# Side-chain replacements in a minibinder against a DUF952 protein

The target is a DUF952 domain-containing protein from Chytriomycetaceae.

Target sequence: MTSQFVYKILTTSQWPIDASKAFPTPIDERDNFVHLSTAVQAHRVASLFYSNEKTIIILTIPVANIKEGELVWEAPVHPAPIPGQEAAPPSTELYPHLYGKLTQELIGRVTEVSQNAEGKWEFTLE

Starting binder sequence: SKEEEKEALYEFLMGRLVSLMESRESEEKVIKAYNEIMKELKSSKLFDDDEIDEIREMAMQYLMYYIEEEEKNQ

The predicted pose of the binder on its target:
Amino acid sequence: MTSQFVYKILTTSQWPIDASKAFPTPIDERDNFVHLSTAVQAHRVASLFYSNEKTIIILTIPVANIKEGELVWEAPVHPAPIPGQEAAPPSTELYPHLYGKLTQELIGRVTEVSQNAEGKWEFTLE
Amino acid sequence: SKEEEKEALYEFLMGRLVSLMESRESEEKVIKAYNEIMKELKSSKLFDDDEIDEIREMAMQYLMYYIEEEEKNQ
């Protein structure tokens, strides 16, 4: 492992996280783990899927804050195949998954970022 | 009913996205359609923020799979 941090993207409606819930987002709840990202993965996700949000929240989570064994690097969970398409083999790209509750104590930094005048995400992650 | 309107709009818009993926359209075109669909869902005011977030997260899983497959075939 070469990265000291993992990241979570939230919309402004999803932040602050609800301490009464085990998972901050619906897909985390469905999958029973918190979906996290590397810096490169977070930039890609924001660019591809969050262009309709003026502002997003990025949680920086030091790996050192996560209990040993709770951070698992694994391929994404593939959904059921789209009707009319063949199932693909599993992805080889690994994503960090937190098998545990995302608590305020895990979060090292909260960054609010907004798209620039060109509608692009210009932020730097460690 | 309002619930019927939500379901009809969702099915219409997401069906459009599915059709593009079934036709193996470029990832650029599919992502553009996704973003237009999300904009339409938000502007309809039929969906609250949690519902929009859920739709985004579900669509992202299919789209990440689609993008990965299209990149392998280039």

All structures and binding outcomes described here are computed predictions, not measurements.

Trial 1. M60Q replaces Met60 in the binder's third helix, which rests against the target's Phe49 and Tyr50. Predicted affinity falls, so the starting sequence remains the working design. Gln60 keeps only the Phe49 contact, and its polar amide probably suits this aromatic surface less well than a nonpolar side chain.

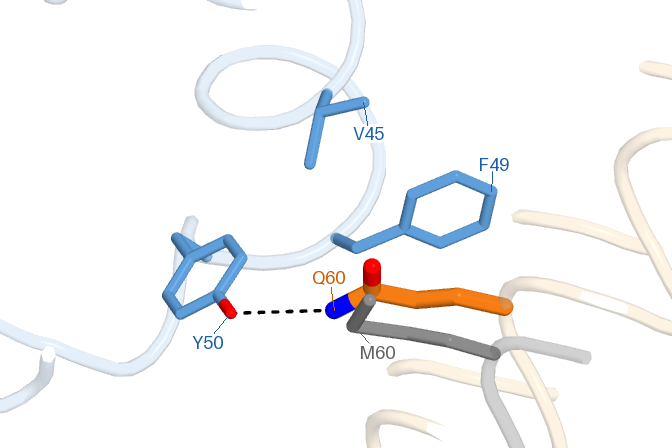
M60Q, with the old side chain gray, the new one orange, and target Val45, Phe49 and Tyr50 blue. Throughout, dashed lines are the polar contacts of just the one model drawn; the text counts only contacts that most of the models share.

Trial 2. Y65K changes a third-helix tyrosine that touches target His78 and Ala88 and hydrogen-bonds to the Ala88 backbone. The variant is expected to be a much weaker binder. Lys65 still meets both residues and also reaches target Pro89 and Pro90, but holding a charge against this largely nonpolar loop may cost more than the added contacts repay.

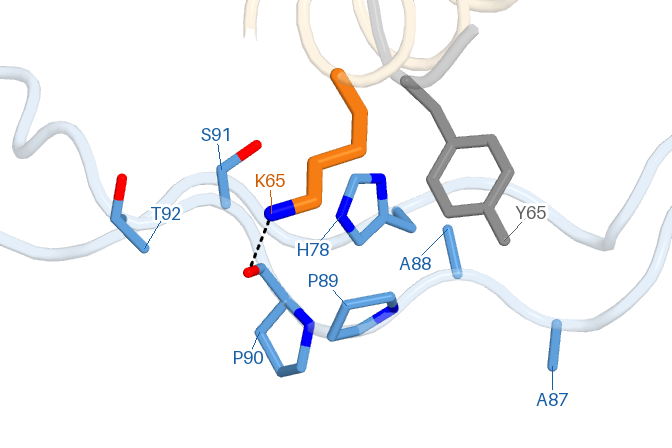
Y65K beside target His78, Ala88, Pro89 and Pro90.

Trial 3. K39L alters a second-helix lysine that grazes target Asn52, while M60V replaces the methionine against target Phe49 and Tyr50. Predicted affinity is about unchanged, and neither is kept. Leu39 settles against Asn52, and Val60 touches only Phe49. Losing Tyr50 appears tolerable, which points to polarity as glutamine's problem, although Leu39 could be compensating.

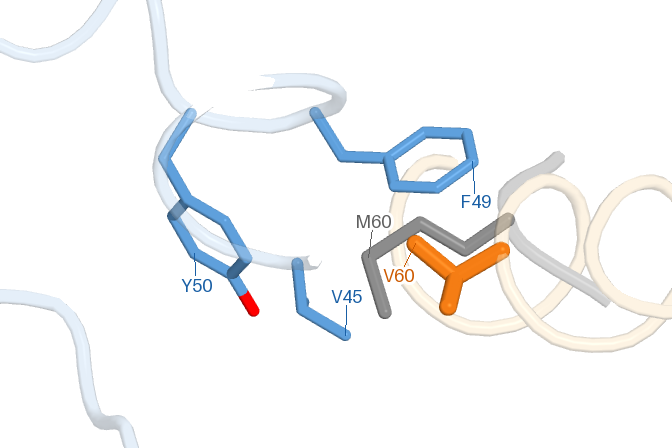
M60V near target Val45, Phe49 and Tyr50.

Trial 4. D53Y and R56T change the third helix. Asp53 hydrogen-bonds to target Thr11 and Ser13, while Arg56 lies against target Tyr50 and forms a salt bridge with target Glu53. Predicted affinity drops sharply, and the binder cannot be placed reliably. Lost polar pairing or tyrosine's bulk could be responsible.

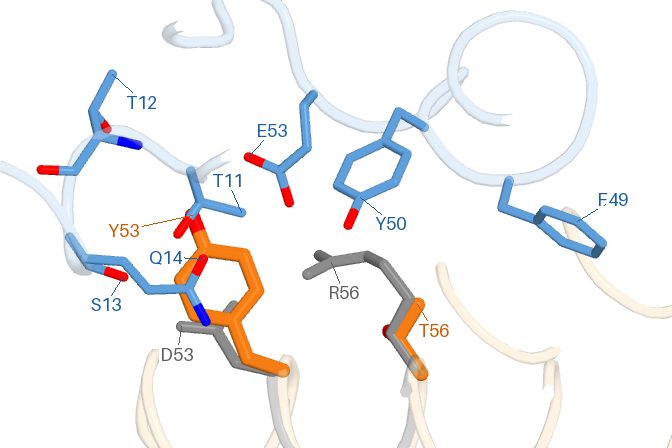
D53Y and R56T laid onto the working design's pose, near target Thr11, Ser13, Tyr50 and Glu53.

Trial 5. Y34L replaces a second-helix tyrosine that touches target Phe49 and bonds to its backbone, and Y65E replaces the one beside target His78 and Ala88. The pair comes out far behind in the prediction, with no dependable binding geometry. A charge at position 65 is again a suspect, but its effect cannot be separated from that of Leu34.

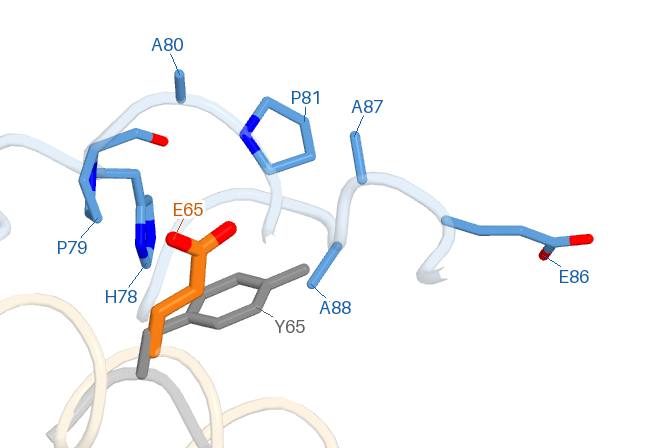
Y65E laid onto the working design's pose, near target His78, Pro79 and Ala88.

Trial 6. In the third helix, D53G removes the side chain bonded to target Thr11 and Ser13, and E69Q neutralizes a glutamate touching target Ala88. Predicted affinity is lower. Gln69 keeps its contact, whereas Gly53 has no lasting partner. The missing bonds and glycine's tendency to loosen helices are plausible causes, though neither replacement is tested alone.

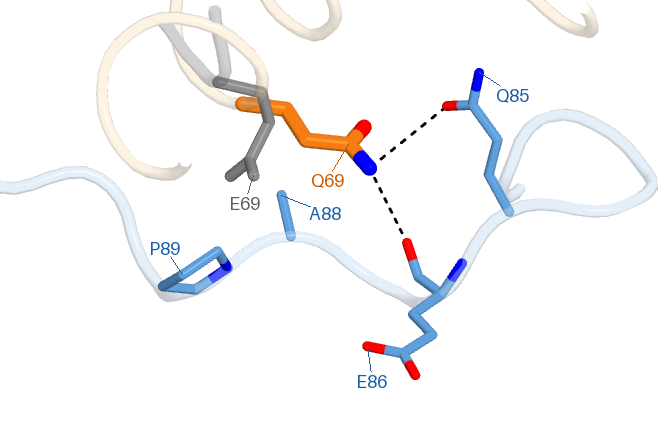
E69Q beside target Ala88 and Pro89.

Trial 7. L63F enlarges a third-helix leucine that sits on target Phe49. It scores far below the working design in predicted affinity. Phe63 still meets Phe49, but the binder shifts and loses hydrogen bonds to target Leu48 and Thr11. The ring probably needs more room than this spot offers.

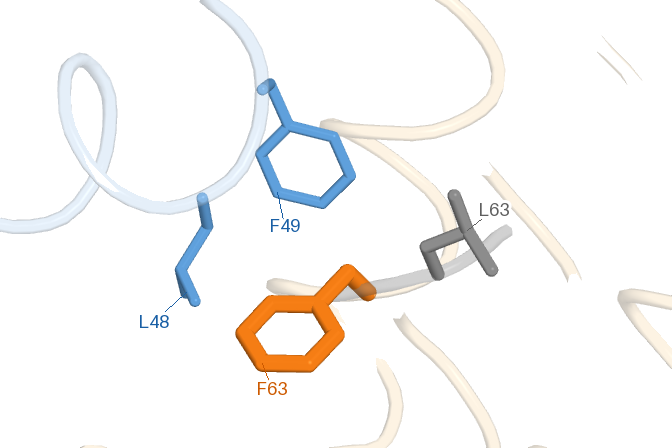
L63F next to target Leu48 and Phe49.

Trial 8. E57H and E68L replace third-helix glutamates. Glu57 hydrogen-bonds to target Gln14, Thr25 and the Ile27 backbone, and Glu68 to target Ser91. The prediction is roughly level, so the working design stands. The binder moves, with His57 against target Ile27 and Leu68 against target Glu93. New first-helix contacts with target Pro81 and Ile82 may offset the lost bonds.

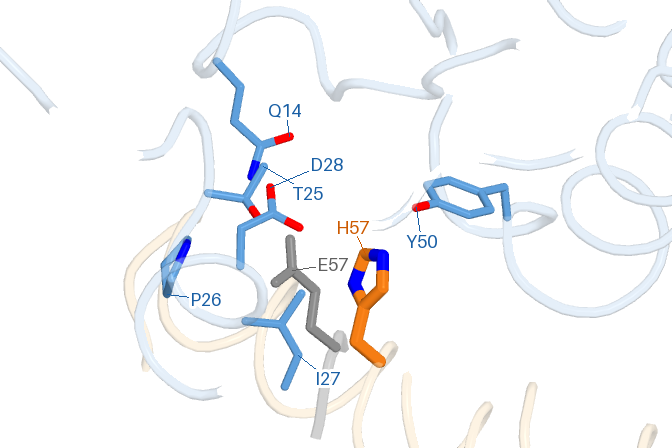
E57H among target Gln14, Thr25 and Ile27.

Trial 9. Y65L puts leucine in place of the ring beside target His78 and Ala88. Predicted affinity hardly moves, and the replacement is not adopted. Leu65 touches target His78 and Pro79 without bonding to the backbone. That bond seems dispensable, suggesting that charge was the trouble with lysine and perhaps glutamate.

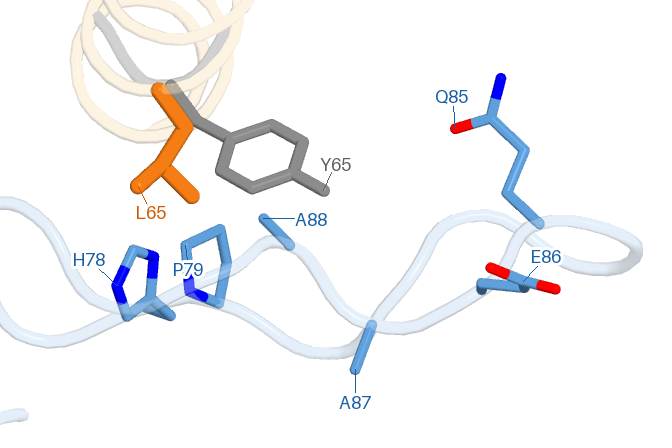
Y65L near target His78, Pro79 and Ala88.

Trial 10. E57Q neutralizes the glutamate bonded to target Gln14, Thr25 and Ile27. Predicted affinity rises, and this becomes the working design. Gln57 stays against Ile27 and hydrogen-bonds to target Tyr50, while binder Tyr10, Met14 and Asp50 gain contacts with target Pro81, Ile82 and Pro26, respectively. Shedding a negative charge near target Asp28 while remaining able to hydrogen-bond may explain the gain.

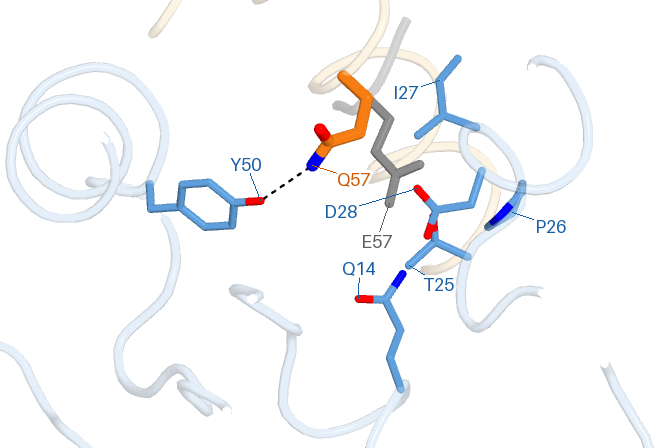
E57Q among target Gln14, Ile27, Asp28 and Tyr50.

Trial 11. R56A truncates the arginine, which now bonds to the backbone of target Phe49 as well as touching target Tyr50 and pairing with target Glu53. Predicted affinity is far lower, and no trustworthy pose emerges. Alanine can supply neither the reach nor the charge, so this arginine looks like an anchor.

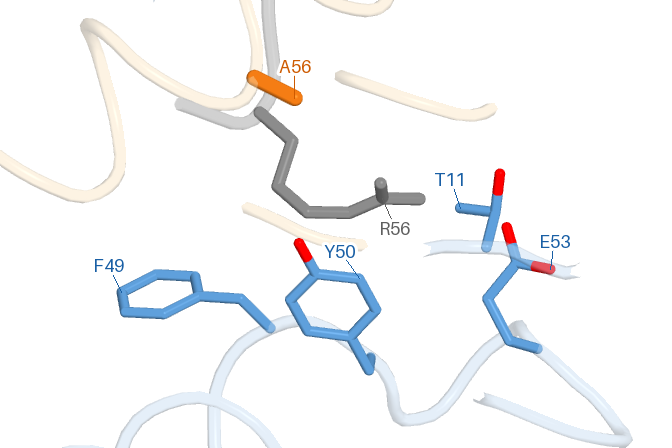
R56A facing target Phe49, Tyr50 and Glu53.

Trial 12. Y62F removes the hydroxyl from a third-helix ring lying along target His78 to Pro81 and Ala88. The variant about ties in the prediction and is set aside. Phe62 retains Pro81 and Ala88, so the ring probably contributes more than the hydroxyl.

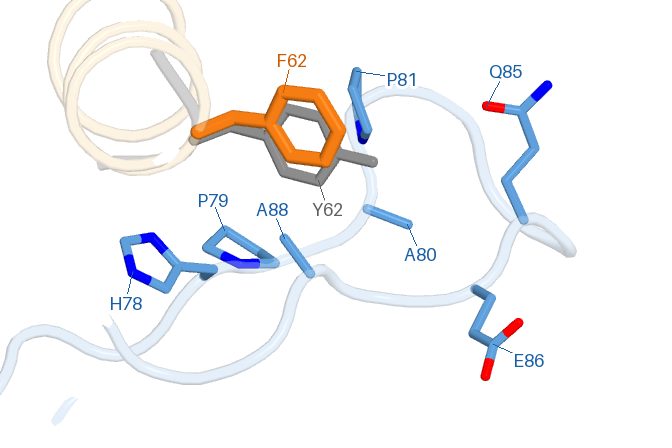
Y62F beside target His78, Pro81 and Ala88.

Trial 13. Y10M replaces the first-helix tyrosine that hydrogen-bonds to the backbone of target Pro81. A weaker binder is expected. Met10 only brushes target Ile82, and its side chain cannot donate a hydrogen bond, which likely loosens the hold on this loop.

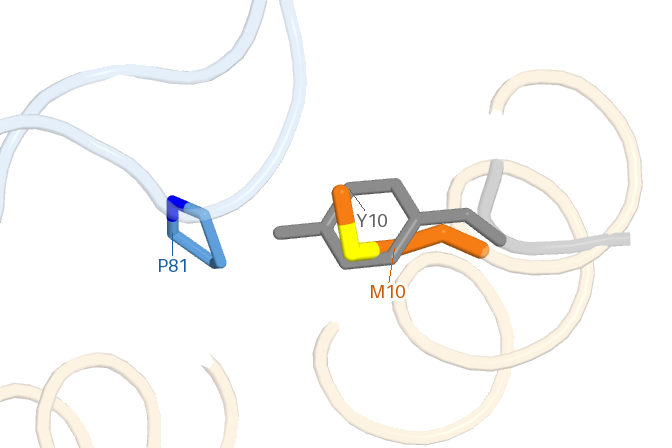
Y10M near target Pro81.

Trial 14. N35L changes a second-helix asparagine that hydrogen-bonds to target Ser51, Asn52 and the Leu48 backbone. Predicted affinity falls. Leu35 keeps only the bond from its own backbone to Asn52, and binder Lys42 loses its salt bridge to target Glu53. Leucine is similar in size, so the site appears to need the polar amide.

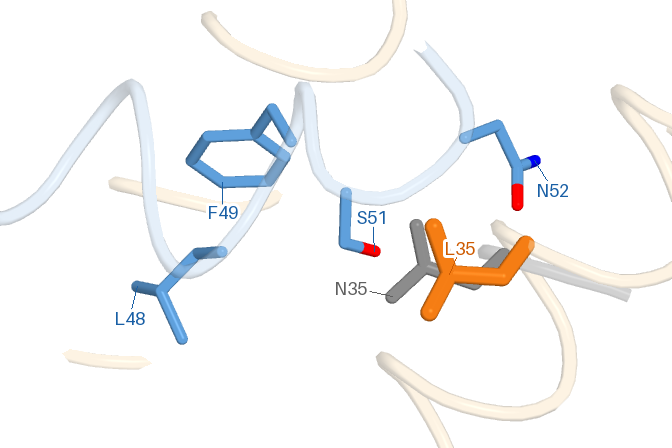
N35L beside target Leu48, Ser51 and Asn52.

Trial 15. D50E lengthens the aspartate on target Pro26, and K72Q, at the other end of the third helix, replaces a lysine that skims target Thr92. Predicted affinity stays much the same, and neither is carried forward. Glu50 still touches Pro26, and Gln72 grazes target Pro89. Both positions seem peripheral enough to accept similar polar residues.

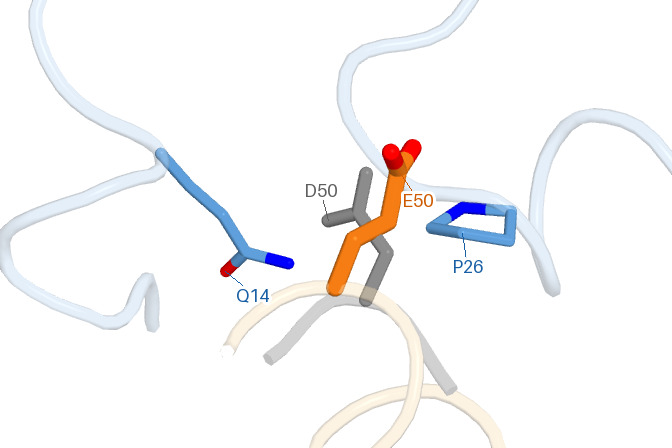
D50E near target Gln14 and Pro26.

Trial 16. R56V puts valine in place of the arginine spanning target Phe49, Tyr50 and Glu53. The variant comes out far behind in the prediction, and its placement is uncertain. A short nonpolar branch evidently cannot stand in for arginine either, consistent with a need for length and positive charge.

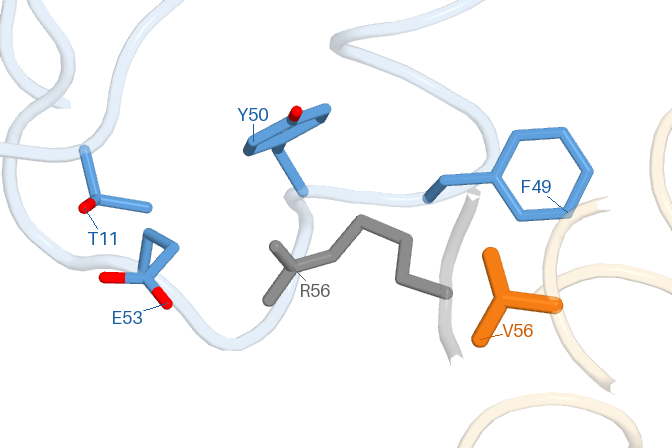
R56V facing target Phe49, Tyr50 and Glu53.

Trial 17. D49Q and M64F alter the third helix, where Asp49 touches target Ser13 and Met64 touches target Arg44 and Phe49. Predicted affinity is lower. Gln49 adds a hydrogen bond to target Glu53, and Phe64 meets target Val45 and Phe49, but the binder shifts and loses first-helix contacts with target Pro81 and Ile82. The larger ring may drive that shift, though either replacement could contribute.

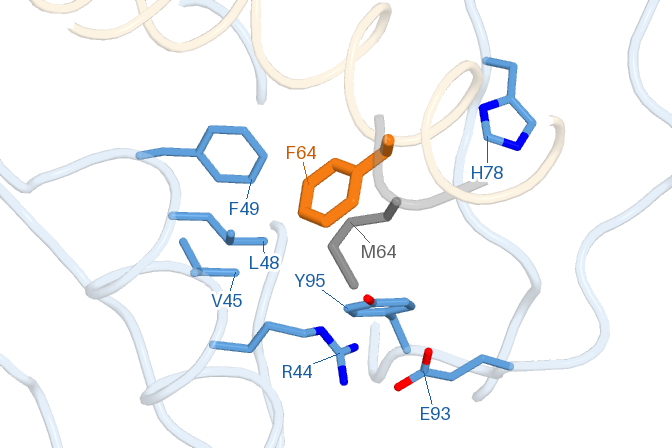
M64F among target Arg44, Val45 and Phe49.

Trial 18. I31F enlarges a second-helix isoleucine on target Leu48 and Phe49, while Q57V replaces the glutamine touching target Ile27 and bonded to target Tyr50. The pair scores below the working design in the prediction. Phe31 keeps both neighbors, and Val57 keeps only Ile27. Crowding at position 31 or lost polarity at 57 could account for this.

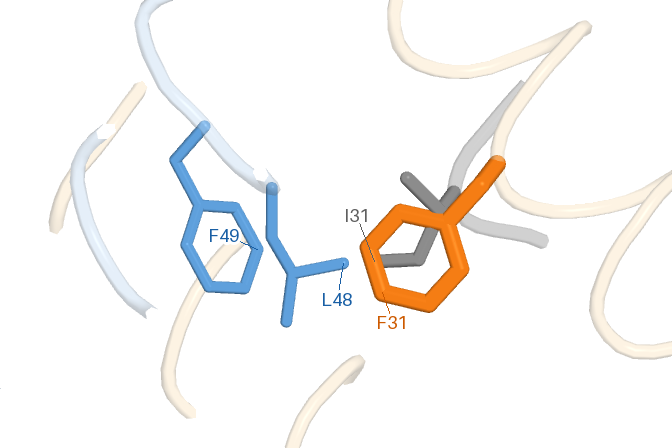
I31F against target Leu48 and Phe49.

Trial 19. Y34F removes the hydroxyl bonded to the backbone of target Phe49, and M64L replaces the methionine on target Arg44 and Phe49. Predicted affinity is higher, and both enter the working design. Phe34 and Leu64 each rest on Phe49, and binder Gln61 reaches target Pro76, while binder Lys42 loses its salt bridge. The contacts alone do not explain the gain; a snugger nonpolar fit is possible, but neither replacement can be credited separately.

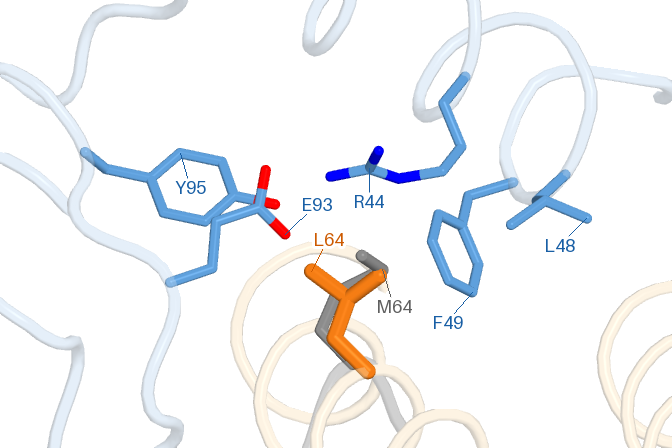
M64L near target Arg44, Leu48 and Phe49.

The best design carries Y34F, E57Q and M64L. Its predicted affinity is far higher than that of the starting binder, and its interface is modelled with confidence.

Final binder sequence: SKEEEKEALYEFLMGRLVSLMESRESEEKVIKAFNEIMKELKSSKLFDDDEIDEIRQMAMQYLLYYIEEEEKNQ

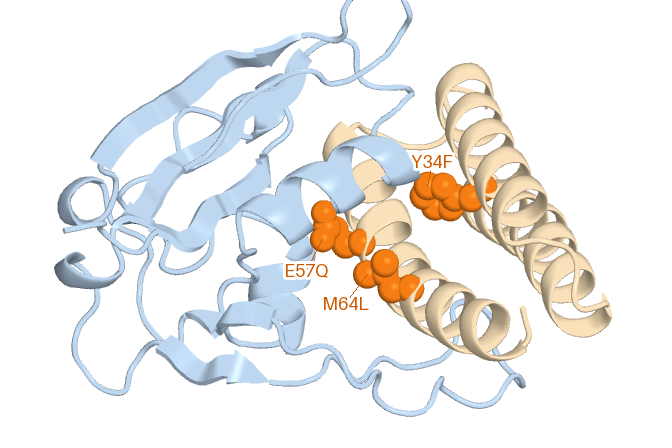
The final complex, with the target pale blue, the binder pale orange, and the Y34F, E57Q and M64L side chains as orange spheres.

For this target, the predictions favor a nonpolar cluster around its Phe49, built from binder Ile31, Phe34, Met60, Leu63 and Leu64. Fit seems to matter more than bulk: predicted affinity falls sharply with phenylalanine at 63, and also falls in the pairs that put it at 31 or 64.

Around that cluster, they favor specific polar groups on the binder. Arg56 pairs with target Glu53, Asn35 bonds to target Leu48 and Ser51, and a neutral Gln57 sits beside target Ile27, although its bond to target Tyr50 is absent from the final model. Along the target's proline-rich loop, they favor a hydrogen-bonding tyrosine at binder position 10, and accept tyrosine or phenylalanine at 62 and tyrosine or leucine at 65.

The predictions argue against shortening binder Arg56, placing a charge at 65, making 60 polar or making 35 nonpolar. Binder Asp53 is also best left in place, though that evidence comes only from paired replacements.